The target is the RNA-binding protein KhpA from Candidatus Wolfebacteria.

Target sequence: MEAKDQKFLEFLIQSIVDHPDEVKVERKVDEMGVLLTLKVNSTDMAQIIGKGGATAQSIRSLLKIVGIKNNARVNLKIIEPEGSTRGPRPSFNRPTDGM

Starting binder: SLPPEYRRRIANILRELIEQIKALAEGPEPFTDEELAEAERAVAPFLRALMRIFARRAELGEYSEEDFEEFLERARRLIEELR

Predicted starting complex, target first:
């Protein structure tokens, strides 16, 4: 009923990621219009950006089309997932030498 | 590679979904010709991303018709909820 731009974005992103349950979208309305802020699992970033950014660009264009008659502007911000905390990871997932 | 029919069906259901979302937000106005052309241009790269993902899953042994049908079912559910 409300936030149809958000529901549409969630559908698009959940369709292309390997961790759809980690897709988070925040929606804020301000003086510039609607801002959709997207967080995904870090391993899904490449998929939502795509080769040369083409996938992200297509998603932005689709959101623009969906928002034209309802909102003057729908902006998508893709947040780098969990990368802000580059703490040590206990896993040493390098190829084994014992092959 | 995936059957060509998959691409057409995905493109059709994405276009239908966009029309439903716009109708709910803006009333019953259908897309203008210019809006449809822009939507089709935007759908193509996204569709290519989906087809690439399905093909990758097939290469990893994780592809099935079930994945394709699940995507269509999710799209249909969203369309019904927006109706």
């Amino acid at each position: 009923m409300e936030a149809k731009d958000q529901k549409f974005l969630e559908f698009l992103i959940q369709s292309i990621v390997d961790h759809p349950d980690e897709v988070k979208v925040e929606r804020k309305v301000d003086e510039m219009g609607v801002l959709l802020t997207l967080k995904v699992n870090s391993t899904d970033m490449a998929q939502i950006i795509g080769k040369g950014g083409a996938t992200a660009q297509s998603i932005r264009s689709l959101l623009k089309i969906v928002g034209i008659k309802n909102n003057a502007r729908v902006n998508l911000k893709i947040i780098e997932p969990e990368g802000s905390t580059r703490g040590p990871r206990p896993s040493f997932n390098r190829p084994t030498d014992g092959m | 590679s995936l059957p060509p029919e998959y691409r057409r069906r995905i493109a059709n259901i994405l276009r239908e979904l966009i029309e439903q979302i716009k109708a709910l937000a803006e009333g019953p106005e259908p897309f203008t010709d210019e809006e449809l052309a822009e939507a089709e241009r935007a759908v193509a790269p996204f569709l290519r991303a989906l087809m690439r993902i399905f093909a990758r899953r097939a290469e990893l042994g994780e592809y099935s018709e079930e994945d394709f049908e699940e995507f269509l079912e999710r799209a249909r559910r969203l369309i019904e909820e927006l109706r």

All structures and binding outcomes here come from computational prediction, not from measurement.

## Round 1: A42->E

Binder A42, in helix 2, rests against target L62. Introducing A42->E is predicted to impair binding. The glutamate hydrogen-bonds to target S58 and S61, but the L62 contact goes, as does the salt bridge from binder E38 to target K64. The polar gains probably fail to repay these losses.

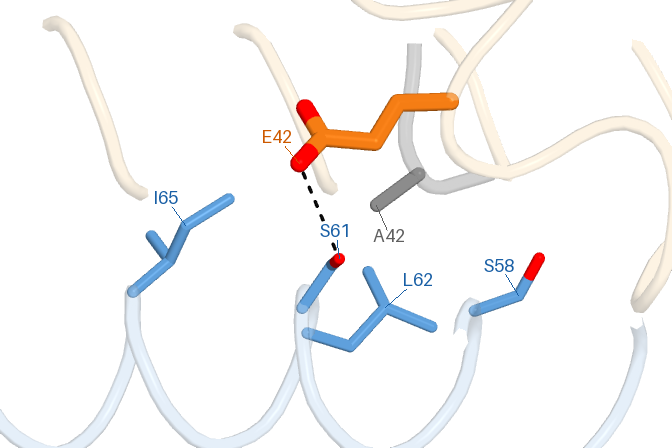
A42->E beside target S58, S61, L62 and I65, with the old side chain gray, the new one orange and target residues blue. The close-ups each come from a single predicted structure, whose polar contacts are dashed; the discussion ignores those that don't recur across predictions.

## Round 2: P45->R

Binder P45, in helix 2, lies against target S58. Benchmarked against the starting design, P45->R ranks higher for predicted binding and becomes the incumbent. The arginine keeps S58 and hydrogen-bonds to target S61, while a shifted pose adds helix 1 contacts with target F8, F11 and S15. Its long polar reach may help, as may removing a proline from a helix.

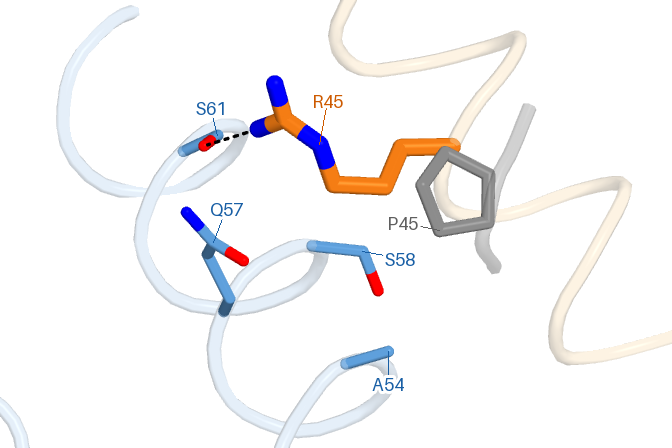
P45->R with target A54, Q57, S58 and S61.

## Round 3: A39->E + A49->K + L50->S

In binder helix 2, A39 grazes target I65, A49 sits against T55, and L50 brushes S15 and I16. The A39->E + A49->K + L50->S variant is expected to lose much of its affinity. No reliable pose emerges. Added charge and lost hydrophobic surface may both hurt, but the effects cannot be separated.

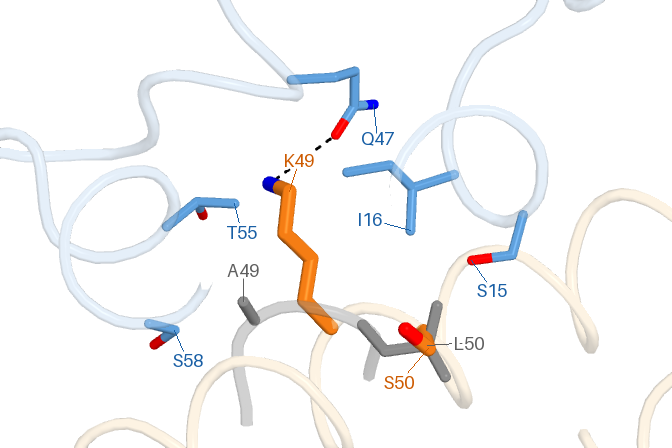
A49->K and L50->S with target S15, I16, Q47, T55 and S58.

## Round 4: I21->L

Binder I21, in helix 1, has no stable target contact in the incumbent. Were the binder to take on I21->L, the predicted result would be a large loss of binding. The leucine only grazes target V66, and the pose moves, undoing the helix 1 contacts gained in round 2. The contacts do not explain why so conservative a swap costs so much.

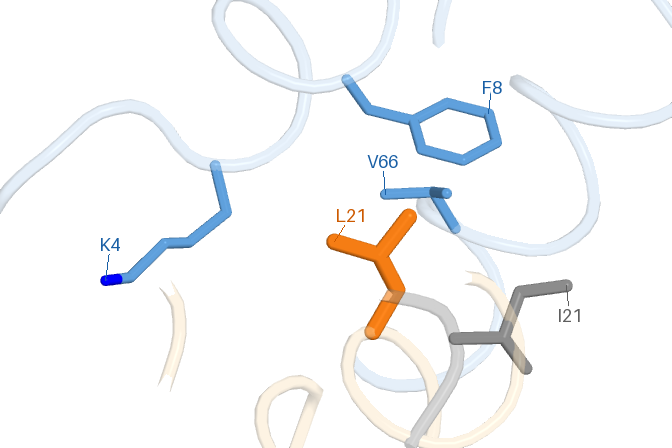
I21->L with target K4, F8 and V66.

## Round 5: A23->P + E29->L + A42->E

Binder A23, in helix 1, brushes target K4. The backbone of loop residue E29 hydrogen-bonds to target K69, and A42 contacts target S61 and L62. Together, A23->P + E29->L + A42->E severely impair predicted binding, leaving no dependable pose. A42->E was already unfavorable alone, and proline may disrupt helix 1, though neither can be singled out here.

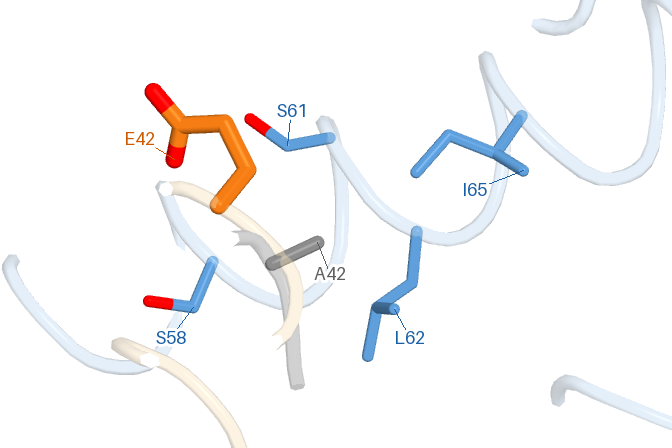
A42->E with target S58, S61, L62 and I65.

## Round 6: A49->T

Binder A49 sits against target T55. Compared with the incumbent, A49->T ranks far lower for predicted binding. The threonine only skims target I16 and T55, and the binder shifts toward target I65, I68 and K69, giving up helix 1 contacts with F8, F11 and S15. The branched side chain may fit poorly in this incumbent's pose.

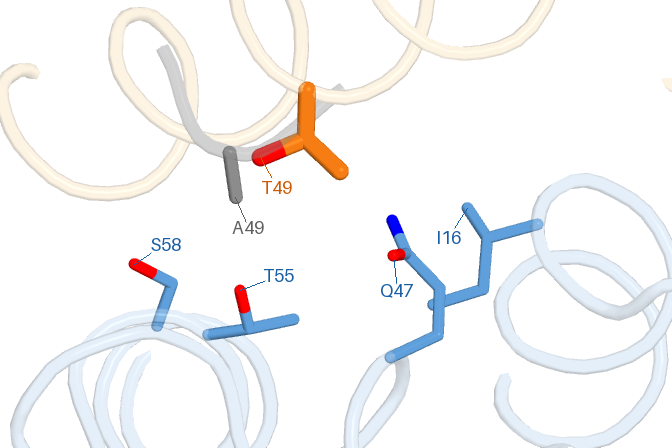
A49->T with target I16, Q47, T55 and S58.

## Round 7: R45->E

Binder R45 lies against target S58 and hydrogen-bonds to S61. The R45->E variant is expected to lose affinity. The glutamate makes only glancing contact with target A54 and S58, and the hydrogen bond disappears. Glutamate also replaces the original proline, so arginine's advantage probably involves its own reach or charge.

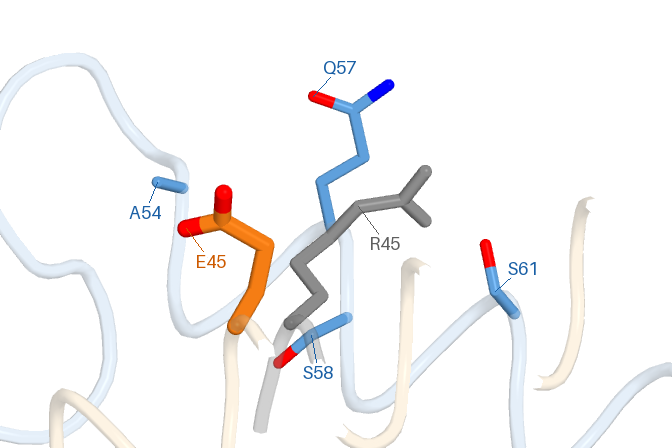
R45->E with target A54, Q57, S58 and S61.

## Round 8: F46->V

Binder F46, in helix 2, nestles among target L12, I16 and L62. With F46->V, the modelled result is a large loss of binding. The valine hardly reaches L12 and L62, I16 is lost, and the pose shifts. Valine is likely too small to fill this hydrophobic patch.

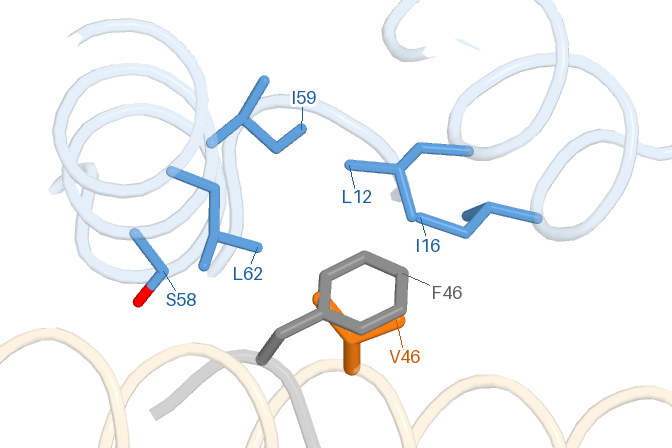
F46->V with target L12, I16, S58, I59 and L62.

## Round 9: E29->K + A42->D + R45->W

Binder E29 bonds through its backbone to target K69, A42 contacts S61 and L62, and R45 engages S58 and S61. Introducing E29->K + A42->D + R45->W is predicted to impair binding severely, and no credible pose forms. An acid at 42 and the loss of R45 echo earlier setbacks, but their shares are unknown.

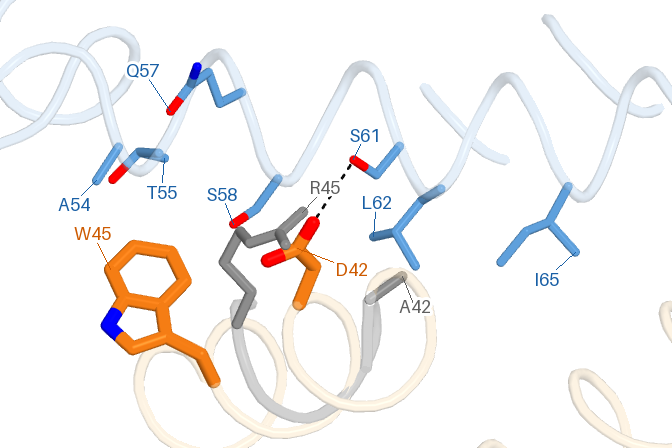
R45->W and A42->D with target A54, T55, Q57, S58, S61, L62 and I65.

## Round 10: L24->Q

Binder L24, at the end of helix 1, touches target K4 and V66. Benchmarked against the incumbent, L24->Q ranks higher for predicted binding and is carried forward alongside R45. The glutamine hydrogen-bonds to target K4 and lies against K69. The pose shifts, trading the helix 1 contacts from round 2 for packing on target I65, I68 and K69. A polar amide plausibly suits these lysines better than leucine does.

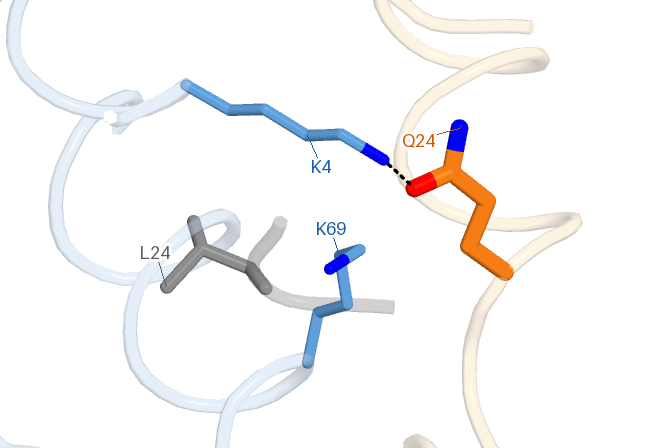
L24->Q with target K4 and K69, the old binder superposed on the new pose.

## Round 11: L17->F + A25->V + I53->E

Binder L17, in helix 1, contacts target F8 and F11. Loop residue A25 grazes target K69, and I53, in helix 2, meets target I16. The L17->F + A25->V + I53->E variant is expected to lose affinity. F17 exchanges F11 for target V66, and V25 settles against K69. E53 brings negative charge near target D18, whose salt bridge with binder R57 disappears. Repulsion is a plausible cause, though it is not tested alone.

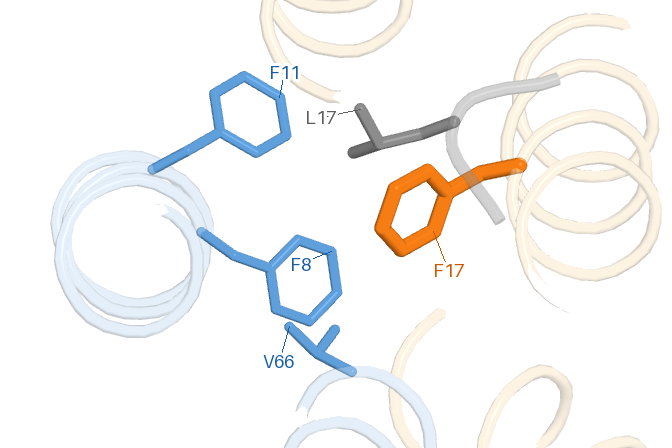
L17->F with target F8, F11 and V66.

## Round 12: F31->L

Binder F31, in the loop before helix 2, covers target I65, I68 and K69. Were the binder to adopt F31->L, predicted binding would weaken. The leucine retains only I68, and binder I21 and L50 lose their contacts with target K69 and I16, respectively. Spanning this surface seems to take a broad aromatic ring.

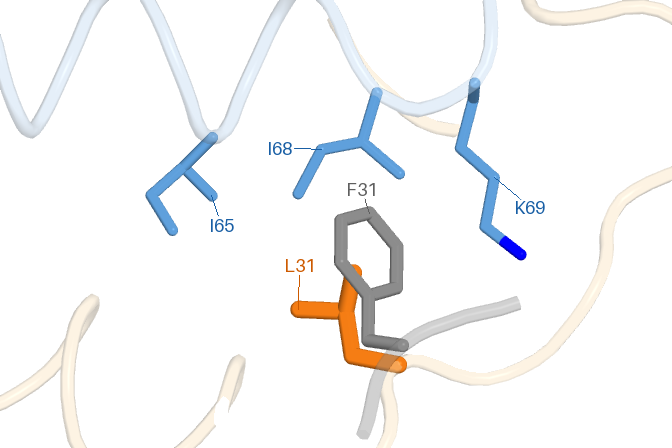
F31->L with target I65, I68 and K69.

## Round 13: Q24->M + P30->Q + E38->F

Binder Q24 engages target K4 and K69, loop residue P30 brushes I68, and E38, in helix 2, hydrogen-bonds to S61. When introduced together, Q24->M + P30->Q + E38->F greatly impair predicted binding. No trustworthy pose results. Losing hydrogen-bonding side chains and loosening the loop could each contribute.

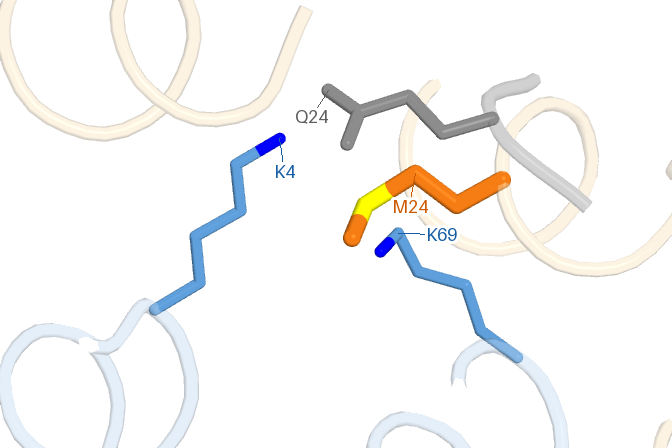
Q24->M with target K4 and K69, the variant superposed on the earlier design's pose.

## Round 14: E81->P

Binder E81, near the end of helix 3, forms a salt bridge with target K7. Set against the incumbent, E81->P ranks lower for predicted binding. The proline makes no lasting target contact, and the pose shifts, breaking the bond from binder Q24 to target K4. Both the missing charge and a distorted helix end may matter.

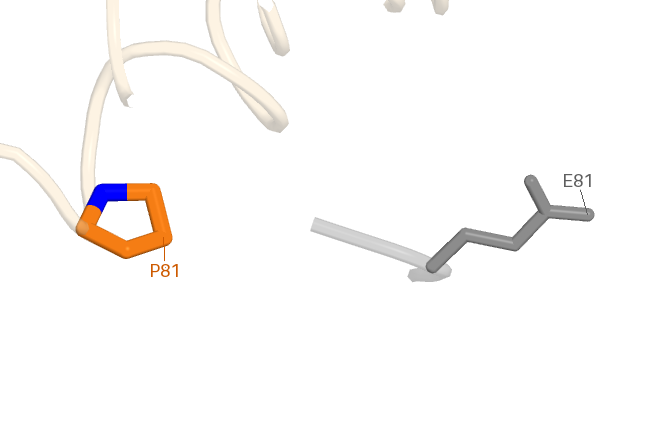
E81->P, with the old binder superposed on the new pose and no target residue near enough to draw.

## Round 15: F31->Y + A49->T + Y63->L

Binder F31 covers target I65, I68 and K69, A49 rests on T55, and loop residue Y63 has no consistent target contact. The F31->Y + A49->T + Y63->L variant is expected to gain affinity and becomes the incumbent.

Y31 keeps I65 and I68 and hydrogen-bonds to the I65 backbone. T49 hydrogen-bonds to T55, while L63 stays out of the interface. The bond from binder Q24 to target K4 is lost. The new hydroxyl groups may explain the gain, but no mutation can be credited individually. A49->T fared far worse in round 6, so its effect probably depends on the pose and accompanying mutations.

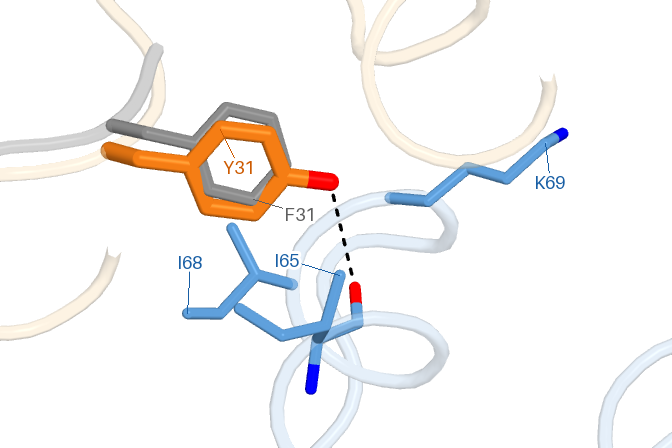
F31->Y with target I65, I68 and K69.

## Round 16: L78->F

Binder L78, in helix 3, contacts target F8 and F11. With L78->F, the predicted result is a loss of binding. The ring lies against target K7 and F8 and leaves F11, while binder L17, I18 and L82 lose contacts with target F11, F8 and K4, respectively. The extra bulk probably crowds a closely fitted cluster.

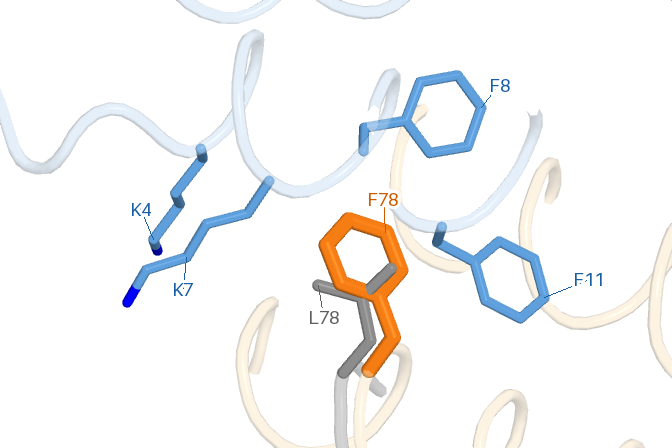
L78->F with target K4, K7, F8 and F11.

## The final design

The best design is the round 15 variant, carrying L24->Q + F31->Y + P45->R + A49->T + Y63->L. It ranks far above the start for predicted binding, with a confidently modelled interface.

Final binder: SLPPEYRRRIANILRELIEQIKAQAEGPEPYTDEELAEAERAVARFLRTLMRIFARRAELGELSEEDFEEFLERARRLIEELR

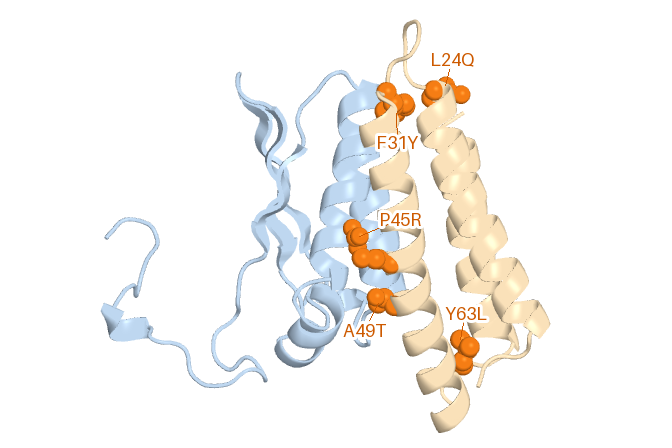
The final complex, with the target pale blue, the binder pale orange and side chains that differ from the start as orange spheres.

## What the target favors

The predictions favor a closely fitted hydrophobic core. Binder L17, I18, I21, F71, A75 and L78 surround target F8 and F11, with isoleucine preferred to leucine at 21 and leucine to phenylalanine at 78. Position 46 needs a large hydrophobic side chain for target L12, I16 and I59, and position 31 an aromatic ring over target I65 and I68. Small A42 suits the space by target L62.

Around this core, the predictions favor polar partners: binder Q24 by target K69, E38 at target S61, and R56 and R57 paired with target D18. Arginine is the best residue tried at binder position 45, although it is not among the final design's main contacts. Threonine at 49 can bond to target T55, but appears in an improved design only alongside other mutations.

The modelled results argue against acids at binder positions 42 and 45, smaller side chains at 31 and 46, and proline at 81. More tentatively, they discourage negative charge near target D18.